Client: What surface does this antibody Fv cover on its target, a DUF6096 family protein from an uncultured Megasphaera species?

Consultant: A helical face and adjoining loops, mixing hydrophobic and charged side chains. Every structure and binding change here is computed, with nothing measured.

Client: The target sequence is MKKSKPIQIGSTTYELYFTIADLRHIEQELGKSLISIVLQGPYTPTQITVDFLMAVLRYGLHDGDKRRTDEELYDLLDQYCADEAHNLDRLGYELLMALYDTGFFIPRTAAKTAVPGKKNPLPA

The starting Fv is VH: EVQLVESGGGLVQPGGSLRLSCAASGFTVYDETIHWVRQAPGKGLEWVASIFLKMGYTSYADSVKGRFTISADTSKNTAYLQMNSLRAEDTAVYYCARGNLASGFAPSFAYWGQGTLVTVSS VL: DIQMTQSPSSLSASVGDRVTITCRASQSINSRLAWYQQKPGKAPKLLIYSASTLQSGVPSRFSGSRSGTDFTLTISSLQPEDFATYYCQQGNSYPLTFGQGTKVEIK

Folding the sequences together gives this model.
């Protein structure tokens, strides 16, 4: 819940994190259960709609106290997709992974704490 | 900088077993979906199995269900394919591949190992 | 399961020709389609993902398009290094599936 994740949108890096209040607002805006969406996992992303992207960004982006309007969110989506390596499908994946990493929906097991964090290749 | 190196291929009799390894560098196997794709001699590509360790998800092609097991070890940053009850039709070059973060939910294989040959012959 | 029907199975073309390879999905896959190039003895190389997005480092003569469940890979001006086998692959649902491949021969 208190862990933030950076997300790059255009030339700006934003902090993405969720409180229980944020999650409740997202569910209210979508009229759908976040638990059901998260539990579908990355293999069946039928619930990852533009409405989902907007709701998650509206309540997950914390760069001051202001809530973004729909028009400001359209602009963020446009900026995200201006990168040739980006599209809305990738954004949906990043947002879903951020929700997974909160620990509110899926218990984090000992296996994830054993990740070595290495960037280096195998010994030559 | 992302690299995948397969090992463990070889000659095996029908009904035998082999374990393939896919040593990863430049990323953490915990955070990415890892796939095995095979190619029989002179034939096309066939997806075999996938693992997303973060979520504990695995998926298998029908042709290998019950015989093959995909796994990963974060301490060694390595994925594995345990192949049991091998058949002649399992003869192929086996590649491990990593998904492409840029493609989001649509797995596409931006990074591949060099492949390791498995030959199942009596 | 989603079947990917790729055509033609082979073709011959001259350097400079425009080459088109098609792939049809048996059901909707949105734009969740990738194209690969494979040369003999080598692993496949990703050319295009998300139907039309060019992978980093891939020459701009390669492009992809979608019309419904029909997907097209186009090489605008064939080069000698483009001799290879090309595969499409759907990433919409498991099991992940490939087209049977198209062998491009340069005359």

Consultant: Numbering runs sequentially along each chain. Binder residues carry VH or VL; the rest are the target's.

Client: VH T33 has no steady contact, and VH L101 packs on Y93. If the starting design acquires VH T33E/L101P, which way would binding move?

Consultant: Upward, the prediction says, making this our reference. The pose shifts, and VH E33 hydrogen-bonds to Y43 and Y93, while VH P101 only grazes R90 and Y93. A carboxylate suits tyrosine hydroxyls, which may explain the gain, though neither mutation is tested alone.

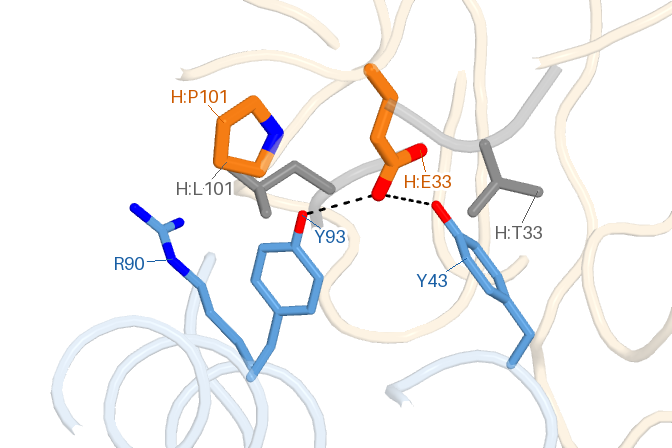
VH T33E/L101P near Y43, R90 and Y93, with old side chains gray, new ones orange and target residues blue. In every panel, a dashed line is a polar contact in that particular model; the text follows the consensus of the predictions, so the two can differ.

Client: VH M55 lies against G41, P42, Y43, M97 and Y100; VH A106 brushes D89. Is VH M55F/A106S harmful or helpful?

Consultant: Neither, as modelled, so the reference stays. VH F55 covers that patch except Y43, and VH S106 still only brushes D89. One hydrophobic side chain seems to substitute for another.

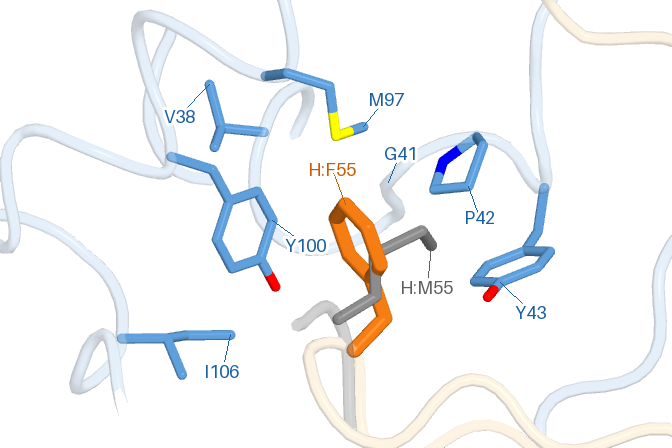
VH M55F beside G41, P42, M97 and Y100.

Client: VH A102 grazes A85 and R90, VH A106 grazes D89, VH P107 meets Y43, and VL T53 meets A85. Where does VH A102K/A106S/P107I with VL T53I stand?

Consultant: Ahead of the reference in predicted binding, so all four carry forward. In a shifted pose, VH K102 packs on R90, VH S106 makes a backbone hydrogen bond with D89, and the isoleucines keep their predecessors' partners. A snugger CDR-H3 may be responsible.

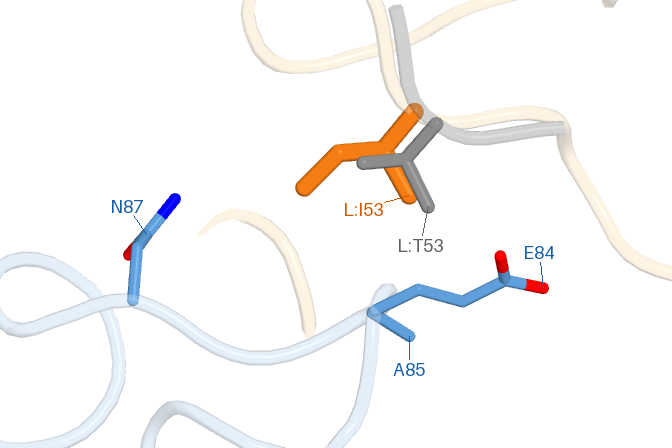
VL T53I near E84, A85 and N87.

Client: VH F52 touches M97, and VH Y57 and VL Y94 touch Y43. VH F105 sits among P42, P45, I48, D89, G92, Y93 and L96. What would VH F52L/Y57E/F105S with VL Y94N do to binding?

Consultant: Send it sharply downward, the model suggests, and we keep the reference. No reliable pose emerges. Removing four aromatic rings together probably strips away too much packing.

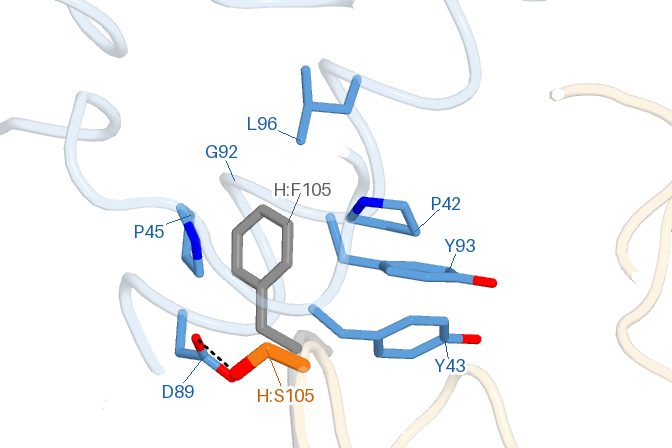
VH F105S amid P42, P45, Y93 and L96.

Client: VH T58 lacks a steady contact, and VL Y94 rests on Y43. Does VH T58S with VL Y94F hurt or help?

Consultant: Computationally, neither, and the reference stands. VH S58 gains no partner, and VL F94 still meets Y43, so the hydroxyl looks dispensable. The pose shifts, and VH E33 loses its bond to Y93.

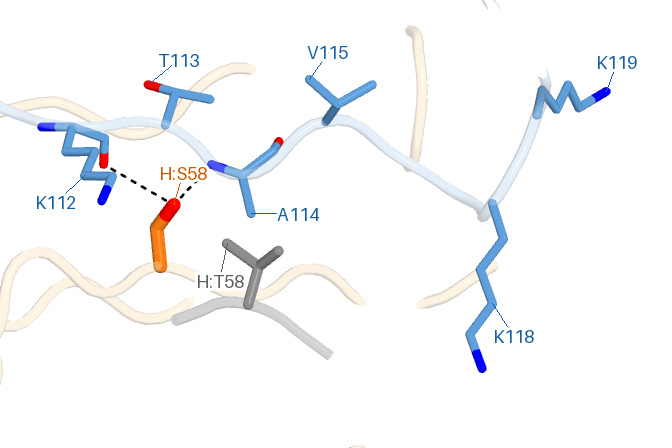
VH T58S near T113, A114 and V115.

Client: VH M55 covers G41, P42, M97 and Y100, while VH Y57 touches Y43. How does VH M55F/Y57R compare?

Consultant: It is predicted to lead, and becomes the reference. The pose shifts: VH F55 adds Y43 to that patch, VH R57 and VH F52 also meet Y43, and VH K54 gains a backbone hydrogen bond with Y100. VH I107 leaves Y43, and the VH E33 bond to Y93 goes. VH M55F brought no gain in its earlier pairing, so the arginine or the changed background may matter.

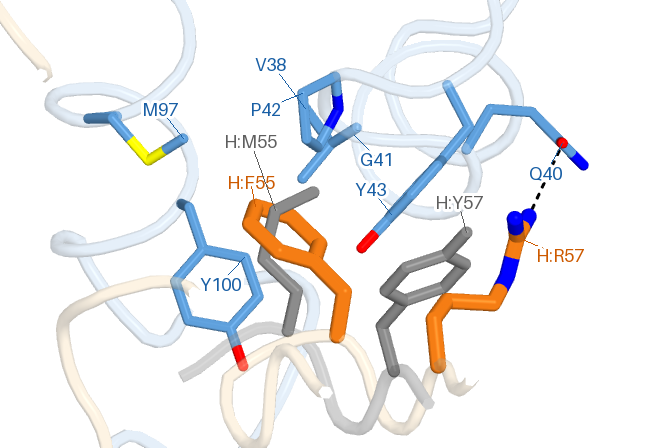
VH M55F/Y57R around G41, P42, Y43 and Y100.

Client: VH F52 now packs on P42 and Y43; VH G104 skims D89, R90 and Y93. Given VH F52W/G104Q, where would binding go?

Consultant: Steeply down in the prediction, with no dependable pose, so the reference holds. Both mutations add bulk close to the target, and either could crowd it.

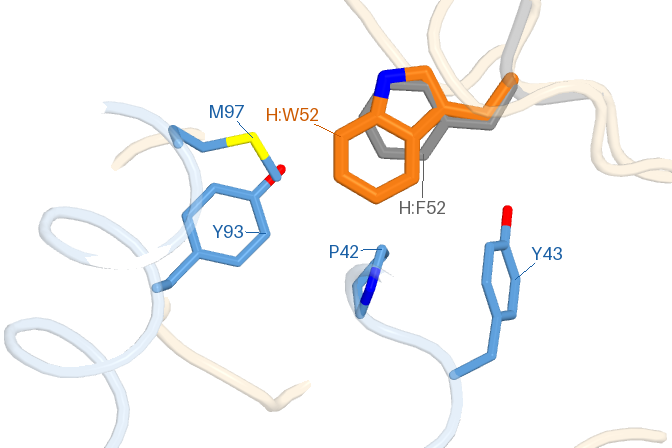
VH F52W near P42, Y43, Y93 and M97, overlaid on the earlier design's pose.

Client: VL Y49, in the framework, lightly touches A85 and R90. Is changing it and that same ring, VH F52Y with VL Y49I, harmful or helpful?

Consultant: Neither, by the calculation; the reference is unchanged. VH Y52 keeps P42 and Y43 and hydrogen-bonds to Y93, while VL I49 has no steady contact. VH framework contacts with K112 and A114 disappear, perhaps offsetting the new bond.

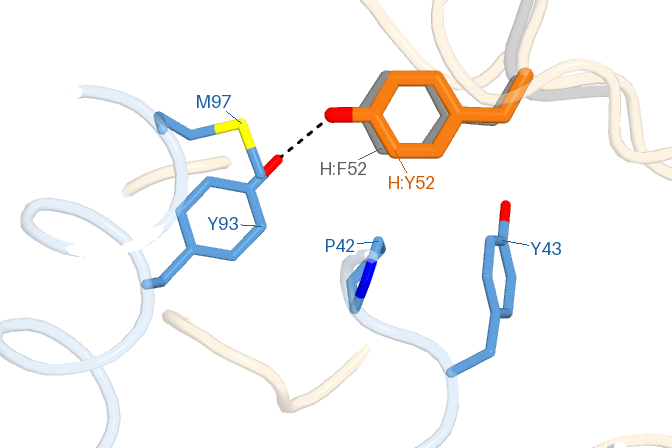
VH F52Y beside P42, Y43 and Y93.

Client: VL R32 forms a salt bridge with D89, and VH F52 still covers P42 and Y43. Where does VH F52S with VL R32F stand?

Consultant: Far behind the reference in predicted binding, so it is dropped. VH S52 scarcely reaches Y43, and VL F32 meets D89 without a complementary charge. Lost packing and the lost salt bridge could both contribute.

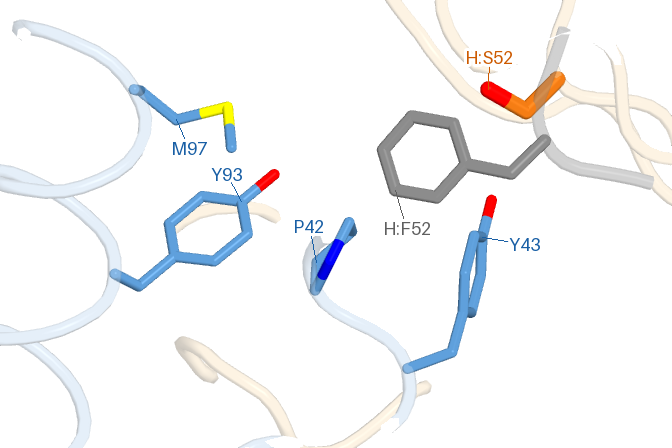
VH F52S near P42, Y43, Y93 and M97.

Client: VH K54 contacts Y100 and salt-bridges D101. VH P101 and VH G104 graze R90 and Y93, the glycine also D89, and VH K102 packs on R90. Which way would VH K54H/P101Y/K102Q/G104V move binding?

Consultant: Far downward, as computed, leaving the reference in place. There is no trustworthy pose. Histidine probably pairs poorly with D101, and the bulkier CDR-H3 may not fit, but the causes are inseparable.

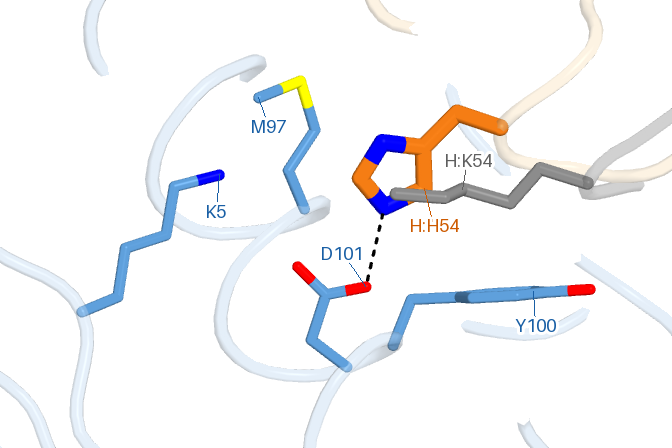
VH K54H near M97, Y100 and D101.

Client: VH P101 skims R90 and Y93; VL Y49 skims A85 and R90. Would VH P101L with VL Y49W hurt or help?

Consultant: Hurt, the model says, so we retain the reference. VL W49 packs on A85, but VH L101 has no steady partner. Proline may help shape the loop, although the tryptophan could also be at fault.

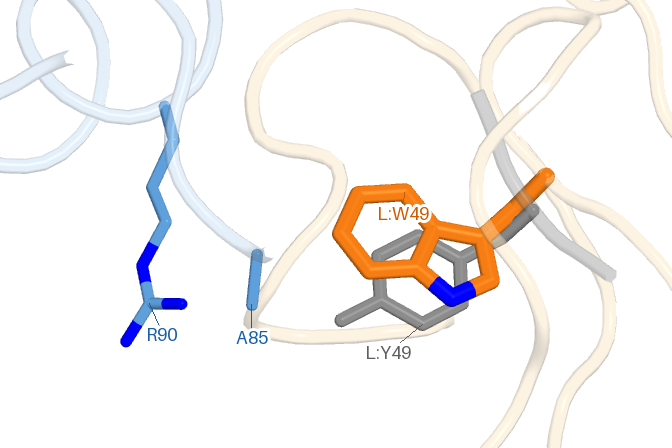
VL Y49W beside A85 and R90.

Client: VH F105 nestles among P42, P45, I48, D89, G92, Y93 and L96, whereas VH F109 has no steady contact. Where does VH F105Q/F109I place?

Consultant: Ahead in predicted binding, so it takes over as reference. VH Q105 keeps P42, I48 and D89, hydrogen-bonds to Y43's backbone and pairs backbone to backbone with D89. As the pose shifts, VH R57 bonds to P42's backbone, and VH E33 and VH I107 replace VH F55 and VH R57 in packing on Y43. VH I109 makes no steady contact. Satisfying the target's backbone plausibly outweighs the lost hydrophobic packing.

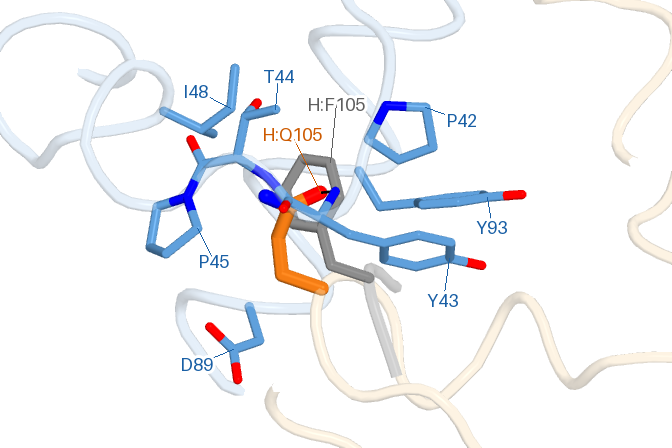
VH F105Q among P42, Y43, I48 and D89.

Client: VH Q105 holds those bonds to Y43 and D89, and VH I107 leans on Y43. With VH Q105F/I107M, which way would binding go?

Consultant: Downward, the prediction indicates, and the reference remains. VH F105 regains its broad packing without those bonds, and VH M107 loses Y43. In the shifted pose, VH E33 and VH R57 also lose their bonds to Y43 and P42. That polar network seems valuable.

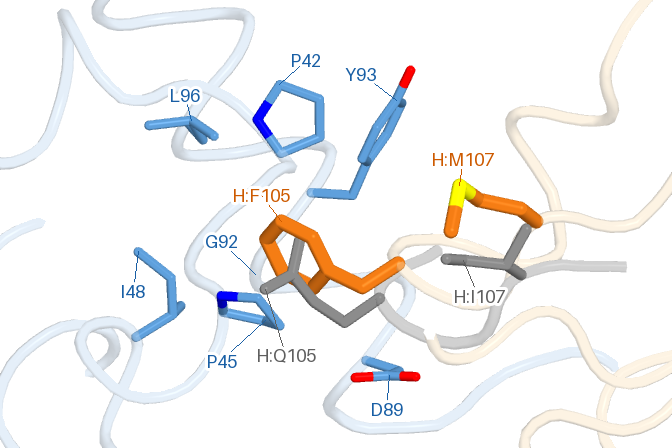
VH Q105F/I107M near P42, P45, I48 and Y93.

Client: VH G104 grazes Y43, D89, R90 and Y93, beside VH Q105 and its hydrogen bonds. Is VH G104V/Q105H harmful or helpful?

Consultant: Very harmful, as modelled, with no credible pose; the reference stays. Every variant replacing this glycine fares similarly, suggesting tight space or a special backbone shape, though each carries other mutations.

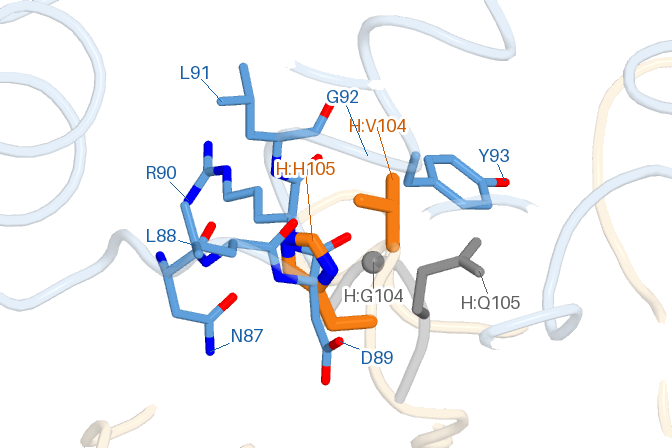
VH G104V/Q105H near D89, R90 and Y93, overlaid on the earlier design's pose.

Client: VL I53 packs on A85, and VH Q105 bonds to Y43 and D89. Where does VH Q105F with VL I53T stand?

Consultant: Behind the reference in predicted binding, so it is set aside. VL T53 still meets A85, and VH F105 again trades hydrogen bonds for packing. The pose shifts, and VH R57 loses its bond to P42. Two declines sharing VH Q105F point toward glutamine, without isolating it.

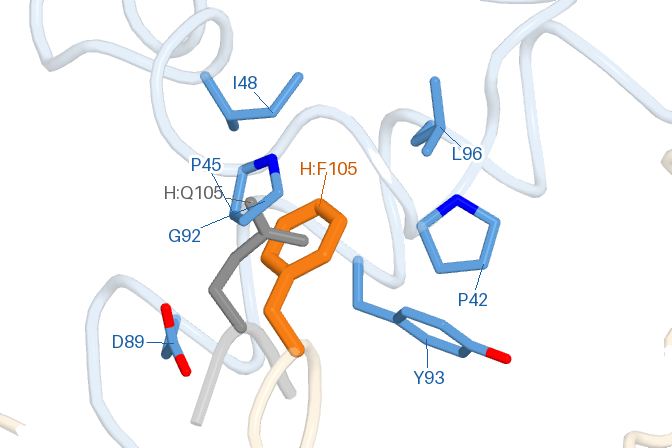
VH Q105F among P42, P45, I48, Y93 and L96.

Client: Which design is best overall?

Consultant: The one with VH T33E/M55F/Y57R/L101P/A102K/F105Q/A106S/P107I/F109I and VL T53I, predicted to bind far better than the start, with a confidently modelled interface.

Its sequence is VH: EVQLVESGGGLVQPGGSLRLSCAASGFTVYDEEIHWVRQAPGKGLEWVASIFLKFGRTSYADSVKGRFTISADTSKNTAYLQMNSLRAEDTAVYYCARGNPKSGQSISIAYWGQGTLVTVSS VL: DIQMTQSPSSLSASVGDRVTITCRASQSINSRLAWYQQKPGKAPKLLIYSASILQSGVPSRFSGSRSGTDFTLTISSLQPEDFATYYCQQGNSYPLTFGQGTKVEIK

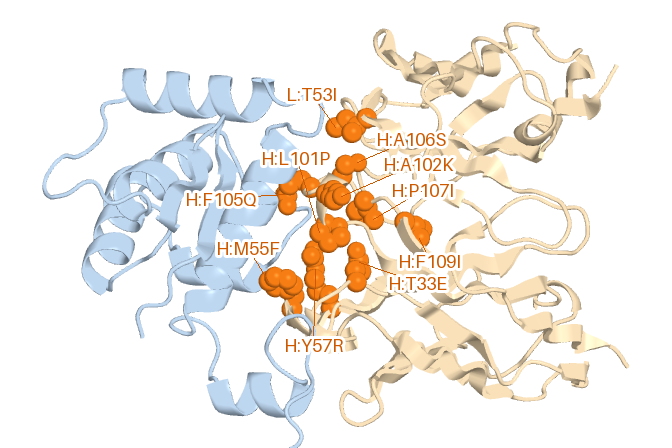
The final complex, target pale blue and binder pale orange, with changed side chains as orange spheres.

Client: So what does this target want?

Consultant: The predictions favor hydrogen-bonding side chains around P42 and Y43: VH E33, VH R57 and VH Q105. They favor phenylalanine or tyrosine at VH 52 and a hydrophobic residue at VH 55, covering P42, M97 and Y100, with VH I107 against Y43. VH K54 and VL R32 supply positive charges for D101 and D89, while VH P101, VH K102 and VL I53 meet Y93, R90 and A85.

With the caveat that mutations came in groups, the predictions argue against enlarging VH G104, making VH 52 much smaller or larger, removing those salt bridges, or trading VH Q105's hydrogen bonds for aromatic bulk.